# Mutating a nanobody against a nucleotidyl transferase domain protein

The target was a polymerase nucleotidyl transferase domain-containing protein from Bacteroidota. The site was a mostly helical surface, where a small hydrophobic patch lay among polar and charged side chains.

Target sequence: MMKLIEDKLNDIIVLCKVHQVKSIALFGSTAKDTMHENSDIDFLVQFSDKIEVLDYADNYFSLLEKLEKLMGKKIDLVSRKSLKNPVLIEEIDRSKVDLYAA

Starting nanobody (VHH) sequence: DVQLVESGGGLVQPGGSLRLSCAASGFTLSTYTMGWFRQAPGKEREFIGAISSRNGFTFYAVSEWGRFTISRDNSKNTLYLQMNSLRPEDTAVYYCAATEGYYAYLPEDFDYWGQGTLVTVSS

Modelled complex:
Amino acid sequence: MMKLIEDKLNDIIVLCKVHQVKSIALFGSTAKDTMHENSDIDFLVQFSDKIEVLDYADNYFSLLEKLEKLMGKKIDLVSRKSLKNPVLIEEIDRSKVDLYAA
Amino acid sequence: DVQLVESGGGLVQPGGSLRLSCAASGFTLSTYTMGWFRQAPGKEREFIGAISSRNGFTFYAVSEWGRFTISRDNSKNTLYLQMNSLRPEDTAVYYCAATEGYYAYLPEDFDYWGQGTLVTVSS
């Protein structure tokens, strides 16, 4: 799994730039390298603060679709803004594997 | 009638610079996502970068970090590619491309293409 991510990293970065992503990281089972062959890939994203509210949904769904096509796997794409539980947020931040930051 | 015409290609020595132009007609360039690609002999078209119709931000392929700059002059309906620190590996036909889409970076994302301009980097 991590080899697949590394092989696609440049393409992931271009997708992030195209969608005005501020940062993207692996989290959950993907970040802990406990993934099975048919597991989803868990990405945590933070979009630029400059994105208009109406464009956010379009950017989110387009990024999700293109990441699924790129990786050939189902993607759980979680926006940092949607996280509300401070205990969960802290656990994710402690265990995540950063891939790209603008 | 939509047309894109690249110019400014030629022979340049390694370490040199070149500025490519892409003149657009039949549409207002600022309302389209405009991209640059290149194709070296025997290779597929490679994305260089683009300037988005949404708010005009620019983005680049990772491999072109820092050497290439995309800009546009809306009054001349023209897209530019400034290429610095050129290397023999930059030898290719350079294409400009256009689409109304926002998330374009693959050749299939672009609807209109120029015929290309040849850049040769050789000592």
């Amino acid at each position: 799994m991590m080899k697949l991510i590394e092989d696609k990293l440049n393409d992931i970065i271009v997708l992030c730039k195209v969608h005005q992503v501020k940062s993207i990281a692996l989290f959950g089972s993907t970040a802990k390298d406990t993934m099975h062959e048919n597991s989803d890939i868990d990405f945590l994203v933070q979009f630029s603060d400059k994105i208009e509210v109406l464009d956010y949904a379009d950017n989110y769904f387009s990024l999700l679709e293109k990441l699924e096509k790129l990786m050939g796997k189902k993607i759980d794409l979680v926006s940092r803004k949607s996280l509300k539980n401070p205990v969960l947020i802290e656990e994710i931040d402690r265990s995540k594997v950063d891939l790209y930051a603008a | 009638d939509v047309q894109l015409v690249e110019s400014g290609g030629g022979l340049v020595q390694p370490g040199g610079s070149l500025r490519l132009s892409c003149a657009a007609s039949g549409f207002t360039l600022s309302t389209y996502t405009m991209g640059w690609f290149r194709q070296a002999p025997g290779k597929e078209r490679e994305f260089i970068g683009a300037i988005s119709s949404r708010n005009g931000f620019t983005f680049y392929a990772v491999s072109e970090w820092g050497r290439f700059t995309i800009s546009r002059d809306n009054s001349k309906n023209t897209l530019y590619l400034q290429m610095n620190s050129l290397r023999p590996e930059d030898t290719a036909v350079y294409y400009c491309a256009a689409t109304e889409g926002y998330y374009a970076y693959l050749p299939e994302d672009f609807d209109y293409w120029g015929q290309g301009t040849l850049v040769t980097v050789s000592s």

None of these binders was made or assayed, so all structures and outcomes are predictions. Residues are numbered sequentially along each chain, not by an antibody scheme.

In the starting model, the target's hydrophobic patch of V14, L15 and V18 was covered by binder Y105 in CDR3. Binder Y103 lay against target V18, H19, N59 and S62, forming hydrogen bonds with N59 that included its backbone. In CDR2, binder R54 formed a salt bridge with target D55 and a hydrogen bond with target N59, binder F57 met target Q20, and binder F59 rested on target K17 and V18. From the framework, F47 contacted target V14, and V62 contacted target N10 and I13.

Each round mutated the best design so far, called the baseline, and was compared with it. All mutations were in the binder.

## CDR2 and CDR3 around target V18 and N59

Round 1 introduced R54A/Y102T/Y103V/Y105W and scored far below the baseline. The variant could not be placed reliably on the target. Alanine lacked the charge that binder R54 offered target D55, and valine lacked the reach and hydroxyl of binder Y103. Either loss could have mattered, as could the other mutations.

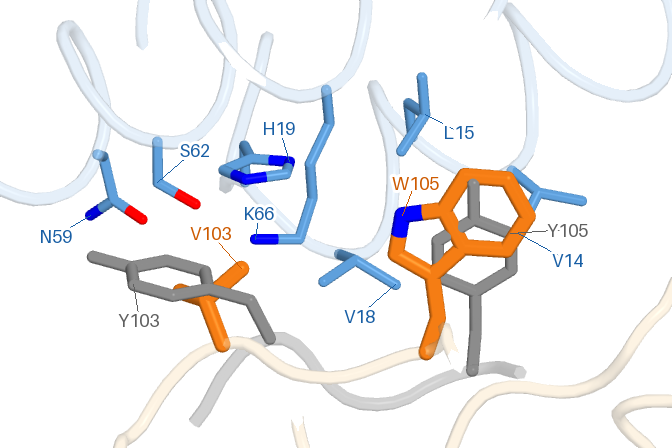
Y103V and Y105W are shown with target V14, L15, V18, H19 and N59, with old side chains in gray, new ones in orange and target residues in blue. In every panel, a dashed line is a polar contact in that particular model; a bond that most other predictions lack is treated as absent in the text.

In round 2, R54K/N55W/A104G/Y105L was far inferior by the score, and no dependable complex emerged. Binder N55 and A104 had only grazed the target, whereas R54 and Y105 had been closely engaged. Lysine kept the charge without arginine's hydrogen-bonding geometry, and leucine offered the hydrophobic patch less surface, but neither effect was isolated.

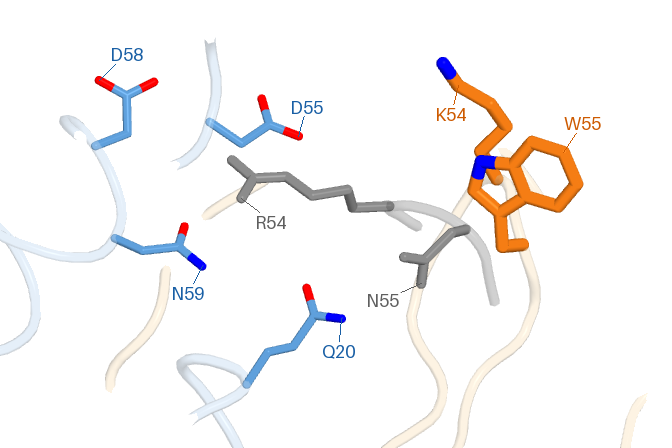
N55W and R54K are laid onto the earlier design's pose, near target Q20, D55, D58 and N59.

Y102L alone, in round 3, scored about level with the baseline and was not retained. The tyrosine had brushed target V18, and the leucine made no consistent contact, suggesting that this ring contributed little.

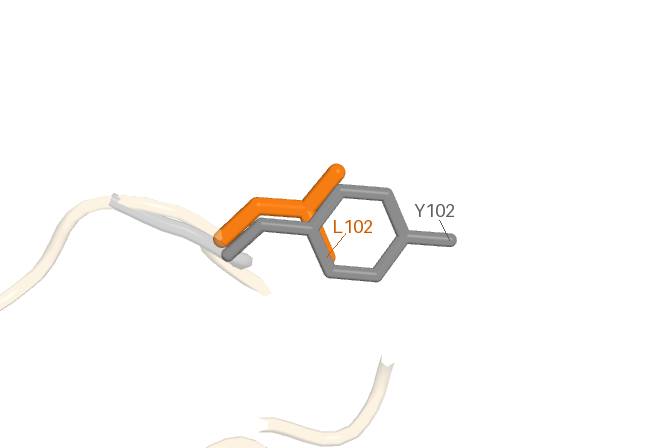
Y102L is shown with no target residue close enough to draw.

Round 4 combined R54Y/N55L/F59I/Y103V, which scored far below the baseline. Its binding arrangement was uncertain. As in round 1, binder R54 and Y103 were replaced together, plausibly depriving target D55 and N59 of their polar partners.

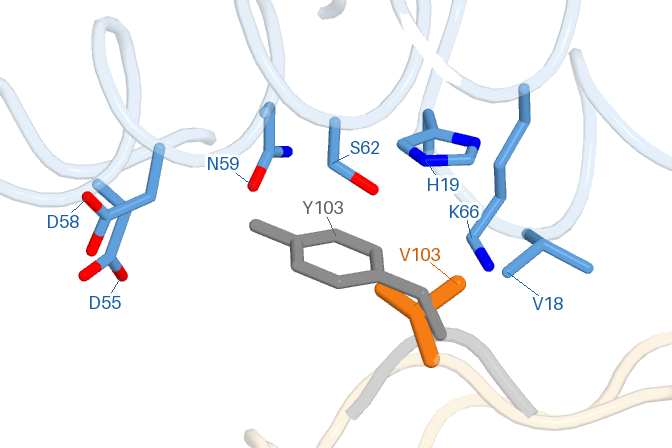
Y103V is laid onto the earlier design's pose, among target V18, H19, D55, N59 and S62.

With F59V/E100R/G101D/Y102L, round 5 scored above the starting design and became the baseline. Binder V59 kept the contacts that phenylalanine had made with target K17 and V18. Binder D101 formed a salt bridge with target K66, where glycine had made no lasting contact. Binder position 100 stayed clear of the target, position 102 remained marginal, and Y105 lost its contact with target V18. The new charge pair may have helped, although this round could not apportion credit.

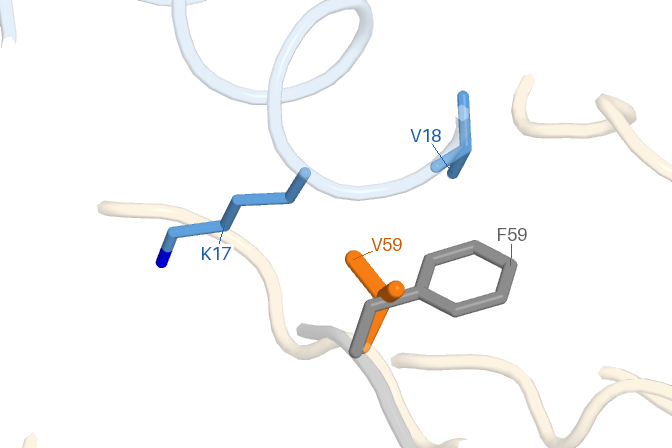
F59V is shown beside target K17 and V18.

Round 6 made the reversion V59F, which was inferior by the score. Both side chains contacted target K17 and V18, so the contacts did not explain the difference. The single mutation nevertheless showed a preference for valine in this background, perhaps because a compact side chain fitted more easily against the helix.

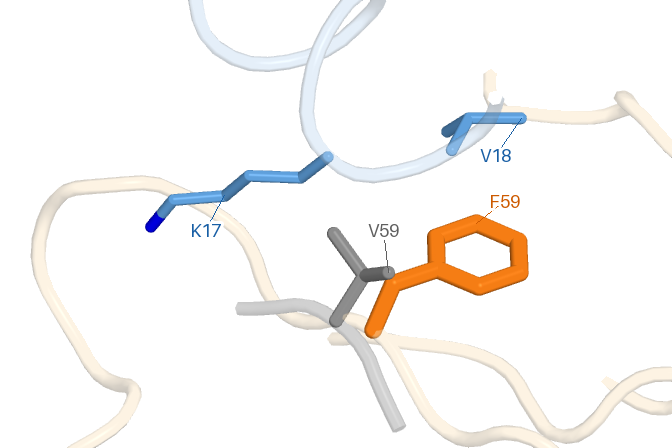
V59F is shown beside target K17 and V18.

## CDR3 between the hydrophobic patch and target K66

F57Y/V59D/D101M/Y103H scored far below the baseline in round 7, leaving no trustworthy placement. Methionine could not preserve the salt bridge to target K66, and aspartate put a charge at a position that had faced target V18. Histidine also shortened binder residue 103, whose tyrosine now contacted target K66 as well. Any of these changes might have contributed.

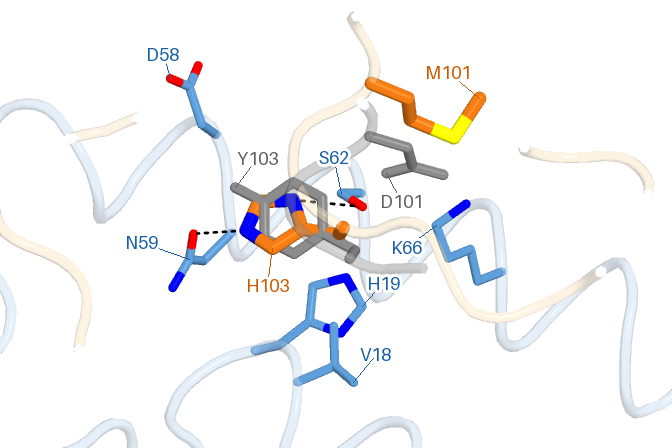
Y103H and D101M are shown with target V18, H19, N59, S62 and K66.

Round 8 tried Y103G/Y105F and scored below the baseline. Glycine lost the hydrogen bonds to target N59 and kept only glancing contacts. Binder F105 still met target V14 and L15 and also reached D11. Elsewhere, binder R54 gained a salt bridge with target D58, and binder E108 came against target K69, which may have partly offset the missing ring.

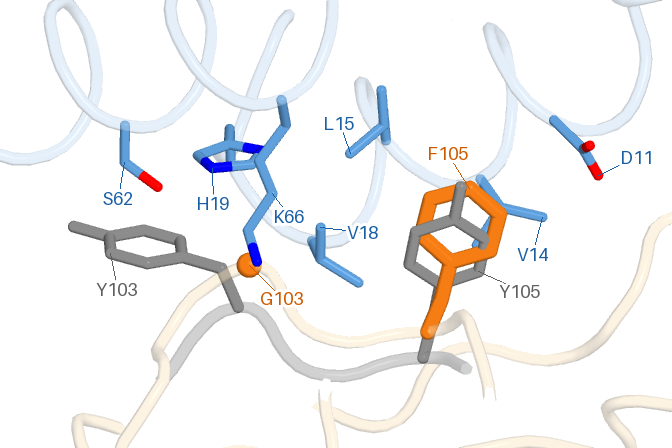
Y103G and Y105F are shown with target D11, V14, L15, V18, H19, S62 and K66.

In round 9, D101E/Y105F proved inferior by the score. Glutamate maintained the salt bridge with target K66, and phenylalanine again added target D11 to the contacts with V14 and L15. The contacts gave no clear cause; either the longer acid or the missing hydroxyl could have been responsible.

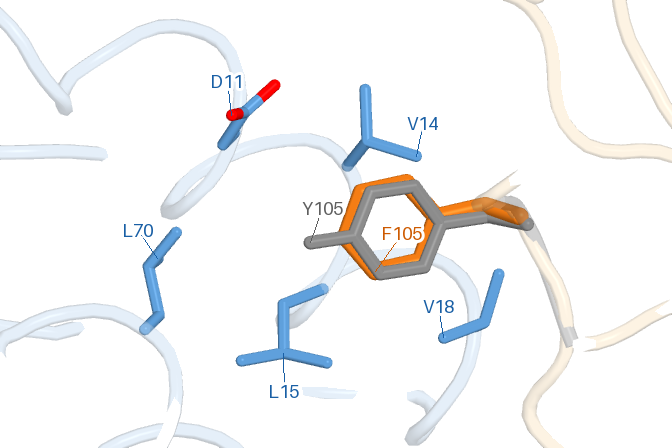
Y105F is shown with target D11, V14, L15, V18 and L70.

## CDR2 and the partners of target N59

Round 10 paired S52L/V59F and scored far below the baseline, with no reliable model of the complex. Binder S52 had made no consistent target contact. Because V59F alone had cost less, leucine appeared to add to the penalty, possibly by crowding CDR2 in combination with the restored ring.

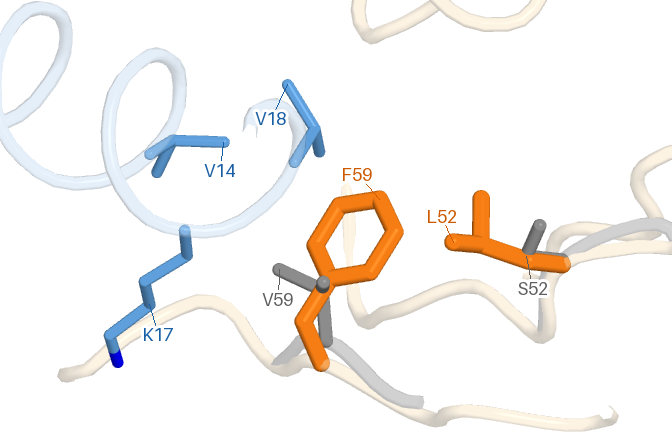
V59F and S52L are laid onto the earlier design's pose, near target V14, K17 and V18.

R54V/F57H, in round 11, was far inferior by the score. The variant's position on the target was unresolved. Valine could reproduce neither arginine's salt bridge to target D55 nor its hydrogen bond to target N59, while histidine changed the ring that had met target Q20. The result was consistent with a need for binder R54, without isolating it.

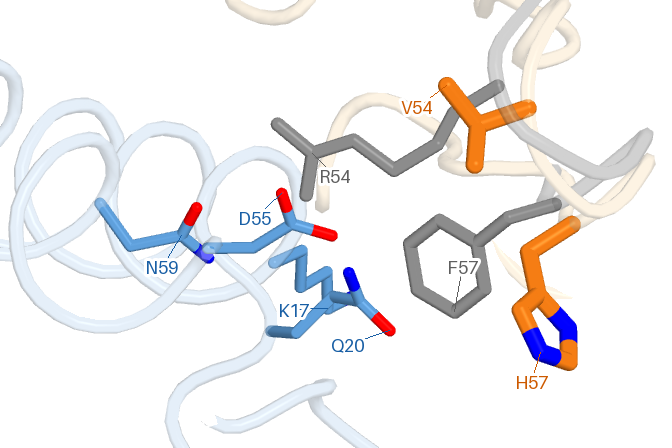
R54V and F57H are shown with target K17, Q20, D55 and N59.

Round 12 made Y103V alone, and it scored far below the baseline. No convincing complex remained once the tyrosine spanning target V18, H19, N59, S62 and K66 was gone. Glycine had cost less in round 8, albeit alongside Y105F, so lost contacts were probably not the whole explanation. Valine's branching near the backbone may also have disfavored the loop's shape.

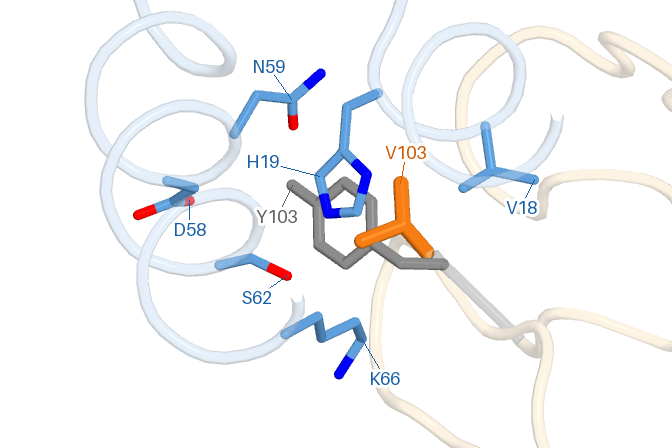
Y103V is shown with target V18, H19, D58, N59, S62 and K66.

In round 13, T58P was superior by the score and was carried forward. Neither threonine nor proline made persistent contact with the target, so contacts did not account for the gain. Proline restricts backbone motion and may have steadied the segment leading to binder V59.

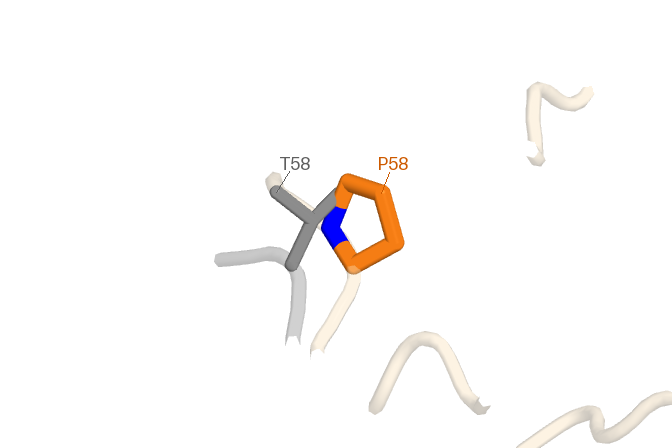
T58P is shown with no target residue near enough to draw.

## The CDR3 tyrosines and neighboring acids

Round 14 introduced Y105P, which scored far below the baseline. Proline still contacted target V14 and L15 but lost target D11, which tyrosine reached in this baseline. Binder Y103 also lost its hydrogen bond to the backbone of target N59, suggesting that the proline disturbed the loop beyond its own position.

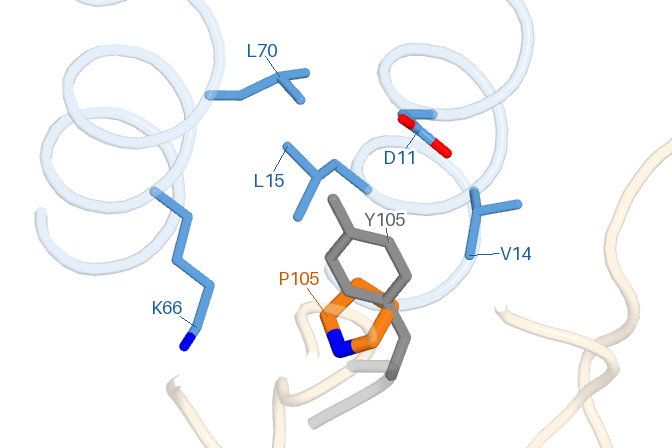
Y105P is shown with target D11, V14, L15, K66 and L70.

The round 15 variant, R54G/V59Q/Y103H/Y105W, was far inferior by the score. Glycine gave up arginine's interactions, while binder Q59 kept valine's neighbors. Binder H103 hydrogen-bonded to target N59 and S62 but lacked the bond to the N59 backbone. Binder W105 extended to target L70, and binder E108 gained a salt bridge with target K69. These additions apparently did not compensate for the losses.

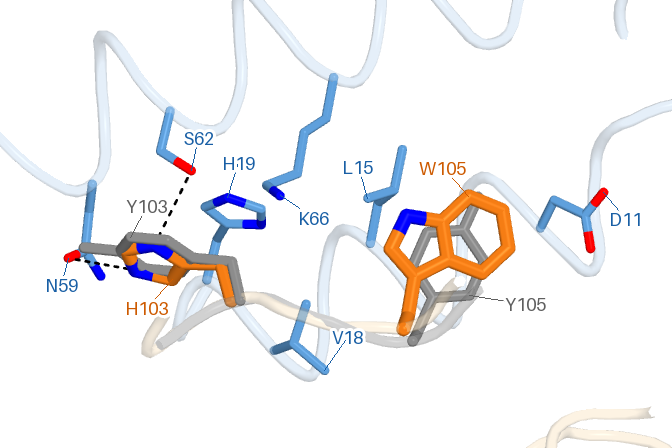
Y103H and Y105W are shown with target D11, L15, V18, H19, N59 and S62.

Y103F/Y105F/E108D/D109L scored far below the baseline in round 16. Both phenylalanines preserved the packing of the tyrosines, but binder F103 made no hydrogen bonds to target N59. E108D removed a faint contact with target K69, and D109L removed a salt bridge that the baseline made with target K66. Ring packing thus seemed insufficient without the accompanying polar interactions, although their separate contributions were unknown.

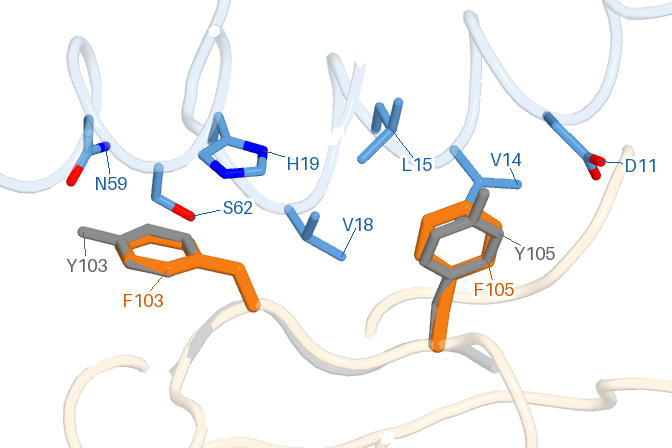
Y103F and Y105F are shown with target D11, V14, L15, V18, H19, N59 and S62.

Round 17 combined S52N/D109E, scored above the baseline and replaced it. Binder N52, like serine, had no regular target contact, and binder E109 retained the salt bridge with target K66. The unchanged contacts left the gain unexplained. Glutamate may have reached the lysine more comfortably, or asparagine may have supported CDR2.

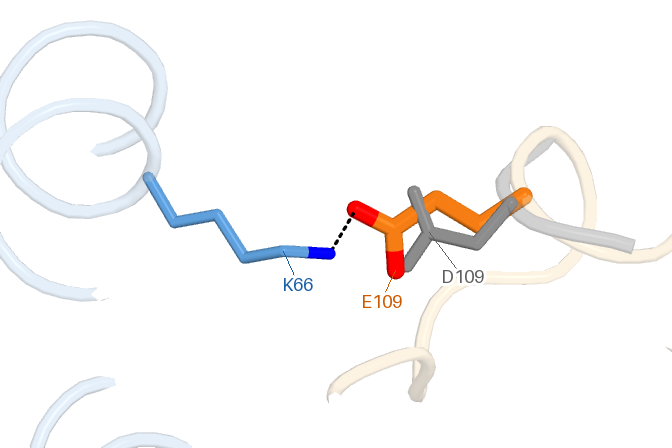
D109E is shown beside target K66.

## The interface as a whole

The best design came from round 17. It carried S52N/T58P/F59V/E100R/G101D/Y102L/D109E, scored far above the starting nanobody and had a confidently predicted interface.

Final sequence: DVQLVESGGGLVQPGGSLRLSCAASGFTLSTYTMGWFRQAPGKEREFIGAINSRNGFPVYAVSEWGRFTISRDNSKNTLYLQMNSLRPEDTAVYYCAATRDLYAYLPEEFDYWGQGTLVTVSS

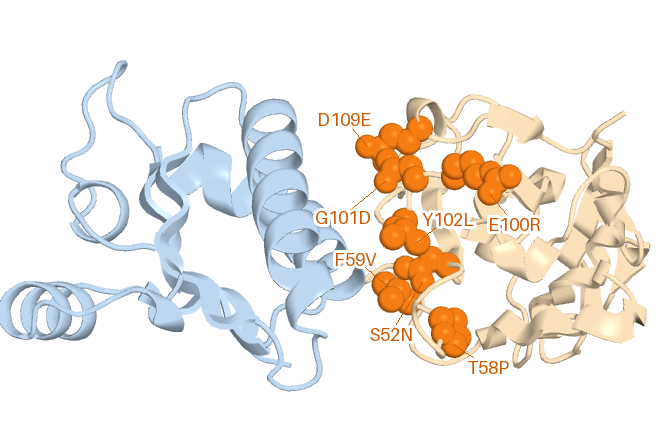
The final complex is shown with the target in pale blue, the binder in pale orange and the side chains that differ from the start as orange spheres.

The predictions favored tyrosine at binder position 103, where it combined broad packing with hydrogen bonds to target N59. They also favored keeping binder Y105 over target D11, V14 and L15, and binder R54 against target D55 and N59, although the arginine was never mutated alone. At binder position 59, compact valine was preferred to phenylalanine against target K17 and V18. The best model paired target K66 with acidic binder residues D101 and E109, each introduced alongside other mutations. Binder P58 helped without steady target contact, while framework F47 and V62 supplied nonpolar contacts that were never varied.

The predictions argued most directly against valine at binder position 103 and proline at 105. With less certainty, they discouraged leucine at binder position 52, replacing binder R54, and removing the tyrosine hydroxyls or the acids facing target K66. Extra contacts at the edge of the site did not restore predicted binding when the central interactions were lost.